A phenylalanine on a loop of the target, flanked by a glycine and a threonine, was the most distinctive residue of the site. The target was UPF0235 protein GH146_00215, and the starting design was a helical minibinder of 92 residues lying across its strands and neighbouring loops. Every structure and outcome described here was computed, and none was measured.

Target sequence: MRLQETAQGVVLDVYVKPNSKEFRLELDEGELVVLCREAPVKGKVNKELLKKFSRLFGRKVELVSGFTSRQKKFLISDIEVDEVNRILASASNTR

Starting design: MSEEEAEIIRILAEILIELRRIERILDEMFDRASKEITDEILELQRAVDSMARSVANMIAEMMGNEDEDEFDFFDEEEFEEFLRELIRREQQ

The two are predicted to dock like this:
């Protein structure tokens, strides 16, 4: 899983799988894979991800890169890497 | 659609392809950046993202304008081929 610390917060690399049966976070060989229910049209996946990540981390979340790509970077404001790792480990633990 | 509108869409598609290329370069630079320059790269990424979104919205409005569609093609090859097909259609 790729986490980079910046002065603004933590940048999170994700790989997105749209059109899934459920929303789910998976850690796959250190990469975060996000299963999204929405179809990749009209910005619905991006909106779903921003909403879910903002709720998950309790912080402002911004899509920085990959708005039309499965490989995306999100900036999570005002958070430490250790906390991001703890939250992701807990949220993805179900599989 | 008029010939003039079709030519504008072709130009916008070419611009969008280049903005996507720049975005990929910025991603690679960010991945290798020291902490000293990561904020500057983030600002560039924000600017490129804003421009790409604006161009994509212009294309969507001109092509059908029924939705404010963002082009959410999640396969970069598929997205770029869509844009290149727009460019090819205007060469007739």
């Amino acid at each position: 899983m790729r986490l980079q610390e910046t002065a603004q917060g933590v940048v999170l690399d994700v790989y997105v799988k749209p059109n899934s049966k459920e929303f789910r976070l998976e850690l796959d060989e250190g990469e975060l894979v996000v299963l999204c229910r929405e179809a990749p049209v009209k910005g619905k996946v991006n909106k779903e991800l921003l909403k879910k990540f903002s709720r998950l981390f309790g912080r402002k979340v911004e899509l920085v890169s990959g708005f039309t790509s499965r490989q995306k970077k999100f900036l999570i404001s005002d958070i430490e890497v250790d906390e991001v790792n703890r939250i992701l480990a807990s949220a993805s633990n179900t599989r | 659609m008029s010939e003039e509108e079709a030519e504008i869409i072709r130009i916008l598609a070419e611009i969008l392809i280049e903005l996507r290329r720049i975005e990929r370069i910025l991603d690679e630079m960010f991945d290798r950046a020291s902490k000293e320059i990561t904020d500057e790269i983030l600002e560039l990424q924000r600017a490129v993202d804003s421009m790409a979104r604006s161009v994509a919205n212009m294309i969507a409005e001109m092509m059908g304008n029924e939705d404010e569609d963002e082009f959410d093609f999640f396969d970069e090859e598929e997205f770029e081929e869509f844009l290149r097909e727009l460019i090819r259609r205007e060469q007739q």

A script chose the mutations and applied them to the template, meaning the best binder design up to that point.

## Mutant 1: D49N and E68F

On binder helix 2, Asp49 only grazed target Val64 and Phe67, while Glu68 on helix 3 had no lasting contact. The mutant came out ahead in the prediction and became the template. Asn49 hydrogen-bonded to the backbone of target Leu63 and Phe67 and rested against Val64 and Ser65, whereas the binder's Phe68 found no partner. An amide can donate hydrogen bonds that a carboxylate cannot, which may explain the gain, although neither mutation was tested alone.

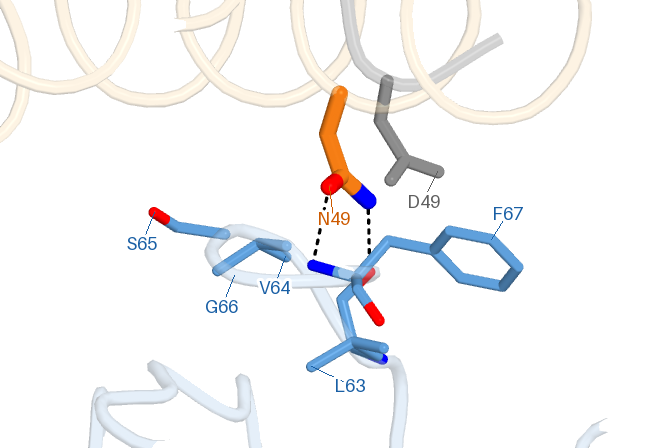
D49N beside target Leu63 through Phe67, with the old side chain gray, the new one orange and target residues blue. The close-ups each come from a single predicted structure, whose polar contacts are dashed; the text goes by what most predictions agree on, which may be fewer bonds.

## Mutant 2: E23N

Glu23, on binder helix 1, lay against target Ser65 and hydrogen-bonded to it and to the Gly66 backbone. The result was a predicted loss, so the template stayed. Asn23 kept no regular contact with the target, probably because it was too short to reach.

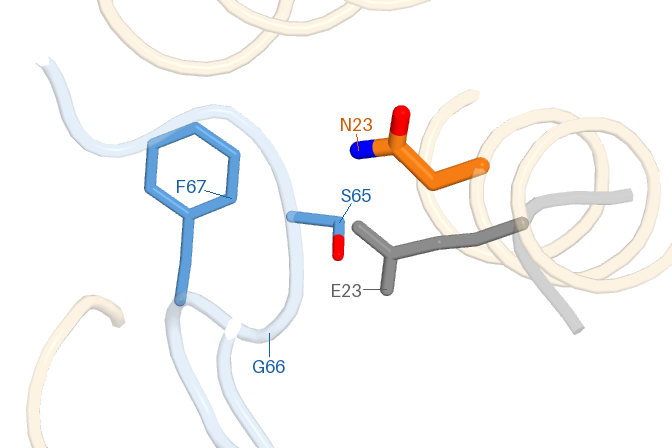
E23N with target Ser65, Gly66 and Phe67.

## Mutant 3: E14R and A52L

In the template, neither Glu14 on helix 1 nor Ala52 on helix 2 consistently touched the target. The pair gave a predicted gain and was carried forward. Neither new side chain made a stable contact in this model. Elsewhere, binder Asp72 settled against target Pro40 and Gly43, while hydrogen bonds from the binder backbone to target Gln4 and Arg70 disappeared. The contacts did not explain the gain.

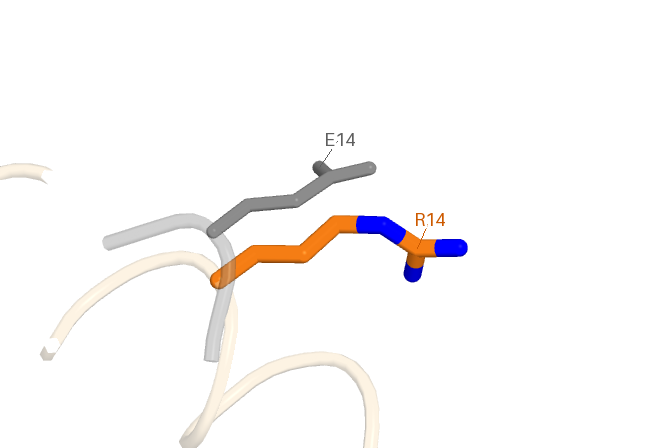
E14R, with no target residue near enough to draw.

## Mutant 4: R20H and E23Y

Arg20 on binder helix 1 hydrogen-bonded to the side chain and backbone of target Thr68, and binder Glu23 met target Ser65 and the Gly66 backbone. This mutant came out behind in the prediction and was dropped. His20 only brushed target Thr68. Tyr23 lay against target Ser65 and Phe67 and hydrogen-bonded to the loop backbone, but binder Arg46 and Asn49 lost their packing with target Val64. The missing arginine bonds or the tyrosine's bulk could have been responsible.

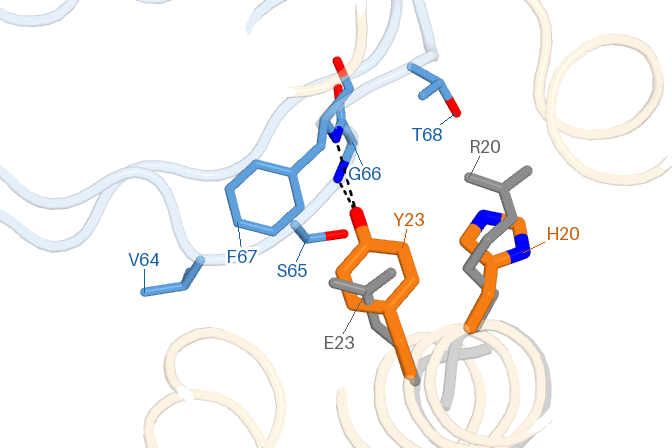
E23Y and R20H near target Val64 through Thr68, with the old binder laid onto the new pose.

## Mutant 5: D69K and F74E

Asp69 on binder helix 3 touched target Lys42 and shared a backbone hydrogen bond with it. Phe74, in a binder loop, sat against target Pro18, Pro40 and Arg70, its backbone bonded to the arginine. The prediction was about level, and the template was kept. Lys69 leaned on target Val41, and Glu74 scarcely reached target Arg70. The contacts left unexplained why losing the aromatic packing cost so little.

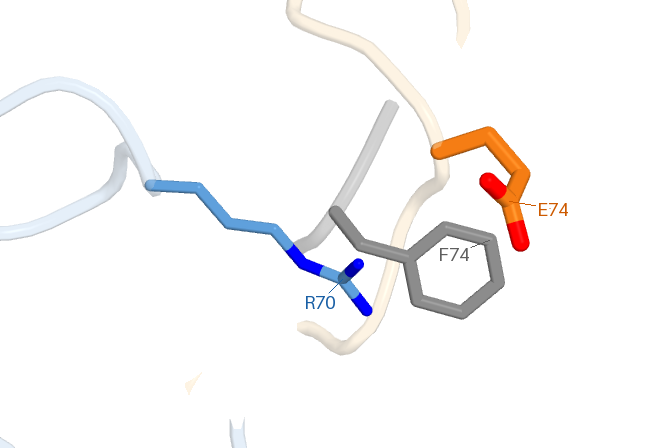
F74E near target Arg70, with the old binder laid onto the new pose.

## Mutant 6: L42Y and F74L

Leu42 on binder helix 2 nestled among target Thr6, Val11, Val64 and Leu75, and binder Phe74 lay against target Pro18, Pro40 and Arg70. A large predicted loss followed, and both mutations were discarded. Leu74 preserved the phenylalanine's contacts and added target Ser69, while Tyr42 kept the leucine's partners except target Thr6. Since position 74 had tolerated a harsher change, the likelier cause was a bulky, polar-tipped ring fitting poorly into a mostly aliphatic patch.

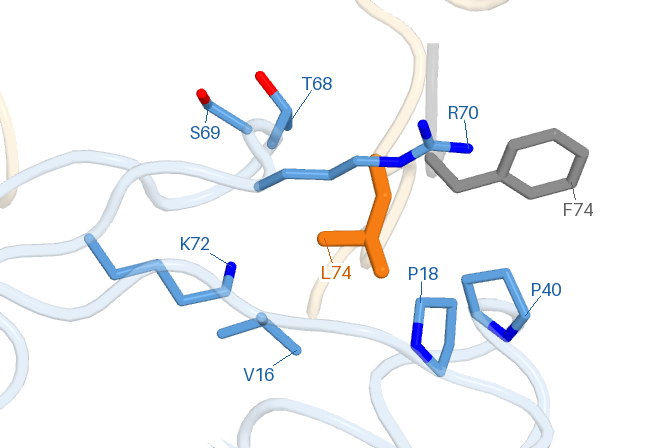
F74L among target residues including Pro18, Pro40, Ser69 and Arg70.

## Mutant 7: L42E and E43L

Binder Leu42 occupied that same patch, and its neighbour Glu43 hydrogen-bonded to target Gln8. The mutant came out far behind in the prediction, leaving the template in place. Glu42 made only glancing contact with target Gln8, Val11, Val64 and Leu75, and binder Leu43 held on to nothing. Placing a charge against hydrophobic side chains was probably costly, though the lost hydrogen bond may have contributed.

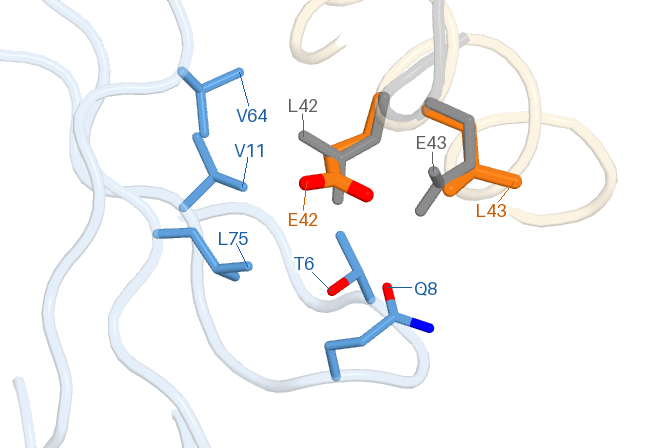
L42E and E43L with target Thr6, Gln8, Val11, Val64 and Leu75.

## Mutant 8: R46L

Arg46 on binder helix 2 formed a salt bridge with target Glu62, hydrogen-bonded to Gln8 and touched Val64. Replacing it brought a predicted gain, and this mutant became the template. Leu46 packed against target Glu62 and Val64. Binder Glu23 gained a hydrogen bond to the target Phe67 backbone, and binder Asp27 a salt bridge with target Lys73. A compact nonpolar side chain plausibly suited the edge of the hydrophobic patch better than arginine, whose polar bonds had to compete with water.

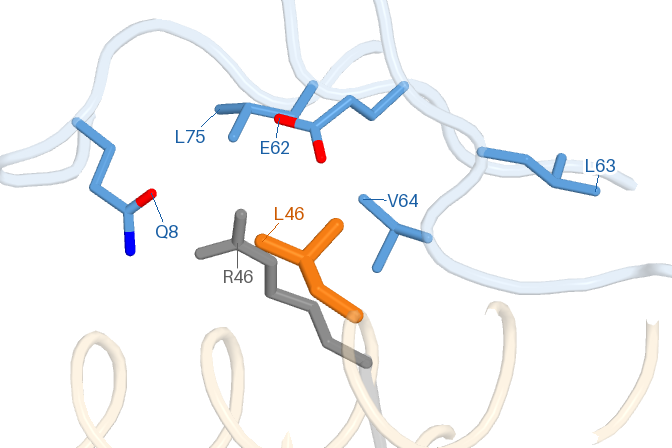
R46L with target Gln8, Glu62, Leu63, Val64 and Leu75.

## Mutant 9: E23T and F68W

Binder Glu23 now touched target Ser65 and bonded to the backbone of Gly66 and Phe67, while binder Phe68 rested on target Lys42. The pair came out behind in the prediction and was not kept. Thr23 hardly reached target Ser65, binder Trp68 had no settled contact, and binder Arg20 lost its bond to target Thr68. As with E23N, lost reach was a likely cause, but the tryptophan's share could not be separated.

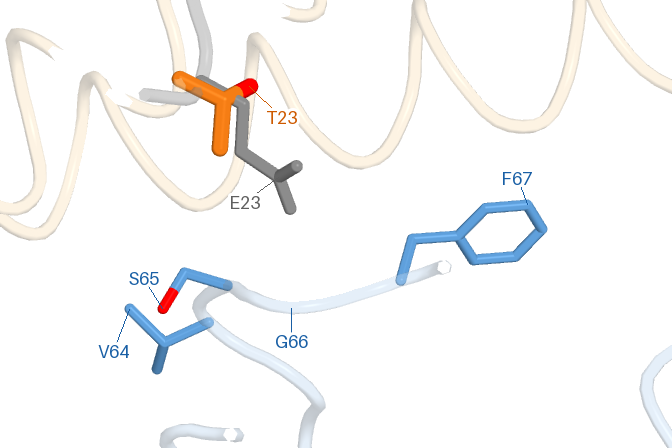
E23T beside target Val64, Ser65, Gly66 and Phe67.

## Mutant 10: D39E and E70G

Asp39 on binder helix 2 touched target Ala7 and hydrogen-bonded to its backbone, and Glu70 on helix 3 had no regular partner. The prediction was essentially unchanged, so the template stood. Glu39 retained the aspartate's interactions and also touched target Thr6, while Gly70 skimmed target Lys42. The longer acid apparently did the same job.

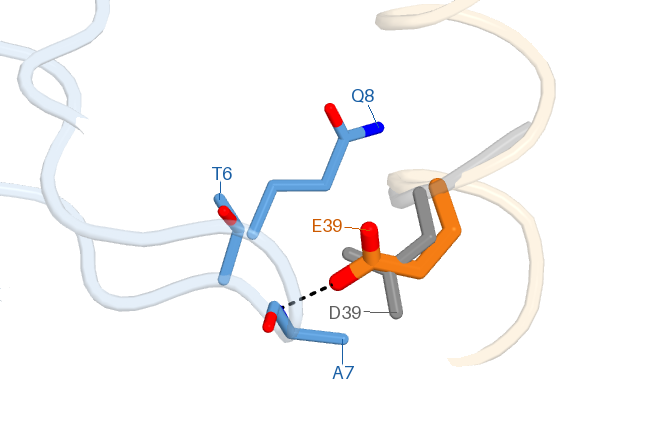
D39E with target Thr6, Ala7 and Gln8.

## Mutant 11: L19E and E23N

Leu19 on binder helix 1 had no lasting target contact, whereas Glu23 engaged target Ser65, Gly66 and Phe67. The predicted loss was large, and the mutant was set aside. Glu19 found no partner, Asn23 only brushed target Val64 and Phe67, and binder helix 2 lost packing on target Leu63, Val64 and Phe67. E23N alone had cost less on an earlier template, so L19E may have added harm, perhaps by disturbing the binder's own helix packing.

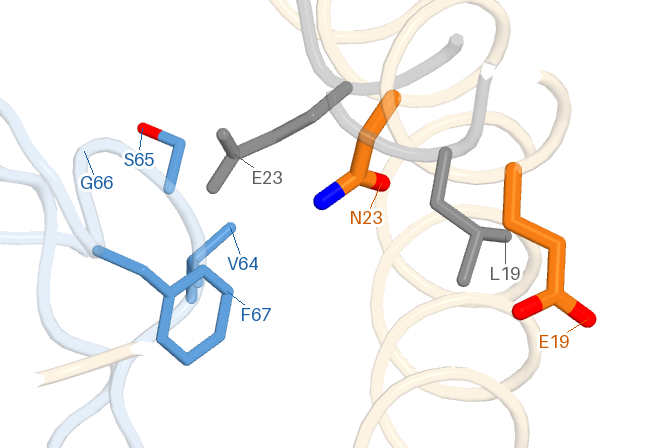
E23N and L19E near target Val64 through Phe67.

## Mutant 12: A6E

Ala6, early in binder helix 1, made no persistent contact with the target. The mutant came out about even in the prediction and was not adopted. Glu6 made none either, which suggested that this position mattered little to the interface.

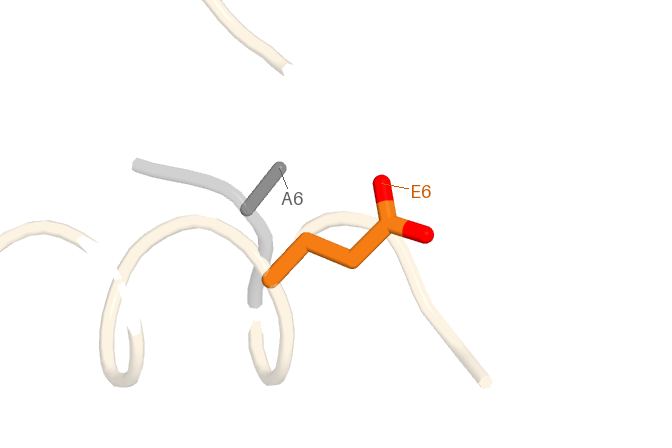
A6E, with no target residue close enough to show.

## Mutant 13: D69R

Binder Asp69 lay against target Val41 in this template. There was no clear predicted gain or loss, and the template remained. Arg69 gave up that contact, while binder Asp75 formed a salt bridge with target Arg70. Together with mutant 5, this suggested that the charge at binder position 69 was unimportant.

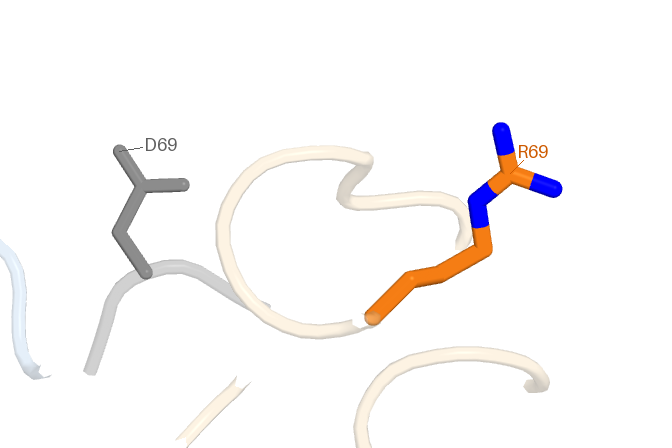
D69R, with the old binder laid onto the new pose and no target residue near enough to draw.

## Mutant 14: N49F and D72Y

Binder Asn49 touched target Leu63. Asp72 on binder helix 3 sat against target Pro40, Val41 and Gly43 and hydrogen-bonded to the backbone of Lys44 and Val45. The mutations produced a predicted loss and were dropped. Phe49 spread over target Leu63, Val64 and Phe67, but Tyr72 packed only against target Lys42. A small carboxylate suits the free backbone amides at the start of a target helix, so losing it may have outweighed the added packing.

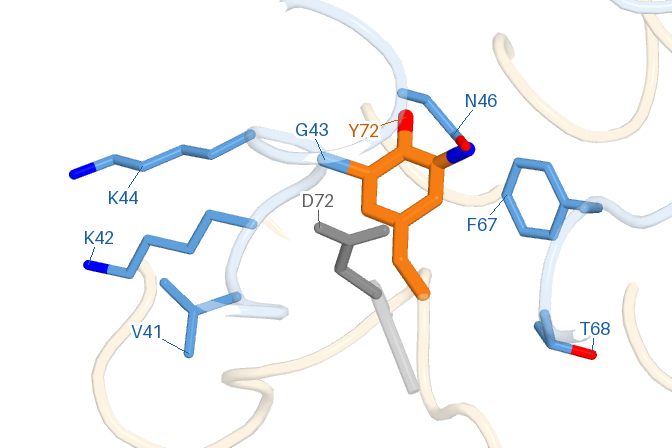
D72Y with target residues including Val41, Lys42, Gly43 and Lys44.

## Mutant 15: D39E and F71V

Binder Asp39 bonded to the target Ala7 backbone, and Phe71 on binder helix 3 lightly touched target Phe67 and Thr68. The prediction put the mutant roughly level with the template, which was retained. Glu39 again kept the bond and reached target Thr6, while binder Val71 had no stable contact. The ring's faint contacts seemed dispensable.

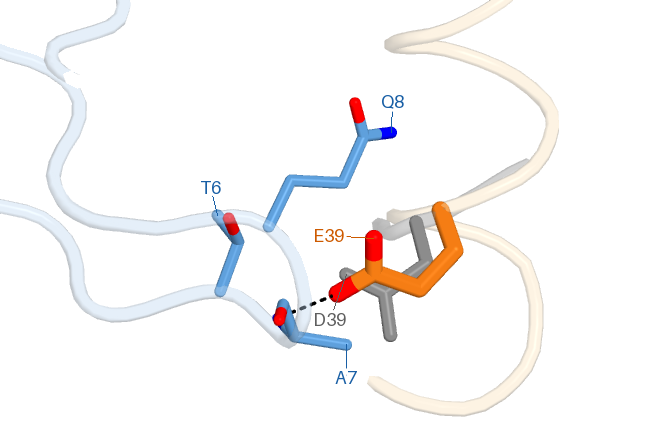
D39E beside target Thr6, Ala7 and Gln8.

## Mutant 16: Q45Y and F79D

Gln45 on binder helix 2 rested on target Val64, and Phe79 on binder helix 4 on target Thr68. This mutant came out far behind in the prediction and was discarded. Tyr45 reached target Val64, Ser65 and Lys73, while binder Asp79 lost hold of the target. Binder Asp27 lost its salt bridge with target Lys73, and binder Glu23 its bond to target Phe67. Crowding of this polar network by the tyrosine, loss of the phenylalanine's packing, or both could account for the result.

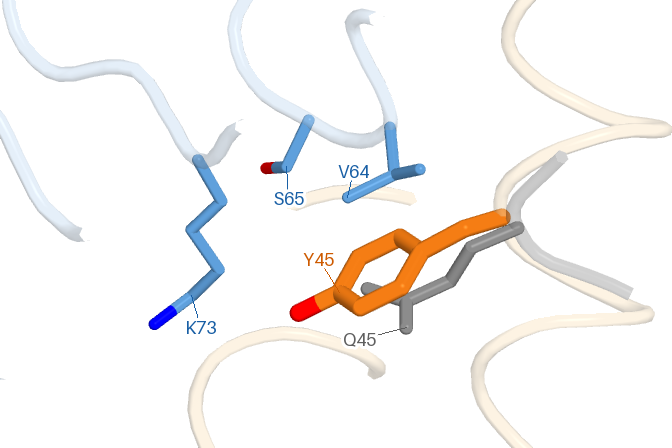
Q45Y with target Val64, Ser65 and Lys73.

## Mutant 17: D39T and D72L

Both binder aspartates hydrogen-bonded to the target backbone, Asp39 at Ala7 and Asp72 at Lys44 and Val45. The outcome was a predicted loss, and the template was unchanged. Thr39 only grazed target Ala7 and Gln8, and Leu72 left the aspartate's site, just brushing target Thr68. The lost backbone bonds were the probable cause, though neither mutation was isolated.

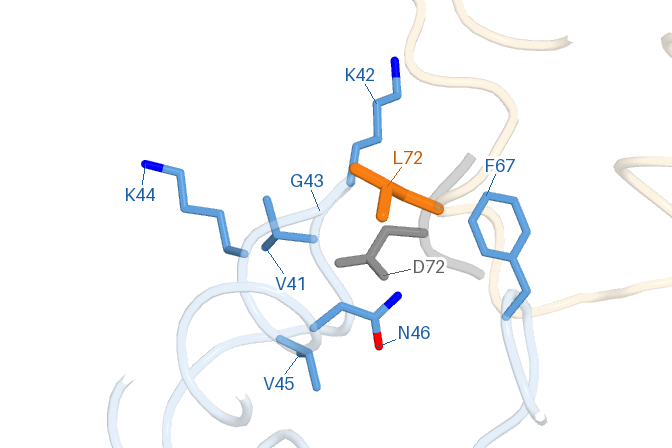
D72L with target Val41 through Asn46 and Phe67.

## The final design

The best design was mutant 8, which carried E14R, R46L, D49N, A52L and E68F. It came out far ahead of the start in the prediction, with a confidently modelled interface. In that model, binder Leu52 lay against target Phe67 and binder Phe68 against target Lys42. Binder Asn49 touched target Leu63 but no longer showed its earlier hydrogen bonds.

Final sequence: MSEEEAEIIRILARILIELRRIERILDEMFDRASKEITDEILELQLAVNSMLRSVANMIAEMMGNEDFDEFDFFDEEEFEEFLRELIRREQQ

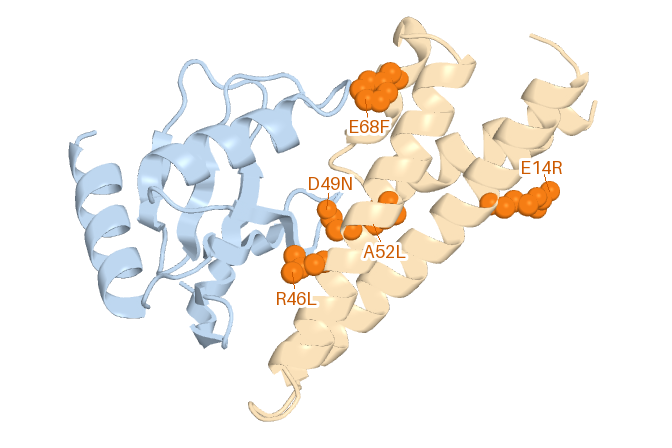
The whole final complex, with the target pale blue, the binder pale orange and side chains that differ from the start as orange spheres.

## What the predictions favored

On binder helix 2, the predictions favored leucine at 42, against target Val11, Val64 and Leu75, and leucine over arginine at 46. Asn49 and Leu52 accompanied gains, though each arrived with a second mutation. Around this hydrophobic centre, they favored polar side chains able to reach the target backbone: glutamate at 23 for target Gly66 and Phe67 and, on evidence from paired mutations only, aspartate at 72 for target Lys44 and Val45. The best design also kept Arg20 and Phe79 against target Thr68. Binder Asp27, Phe30 and Asp31 gathered around target Lys73 but were never varied.

The predictions argued against shorter side chains at binder position 23. With less certainty about individual causes, they also disfavored glutamate or tyrosine at 42, tyrosine or leucine at 72, an acid at 19, and tyrosine at 45 combined with aspartate at 79. Either acid served at 39, and positions 6, 69, 70, 71 and even the well-packed 74 each accepted a change with little predicted effect.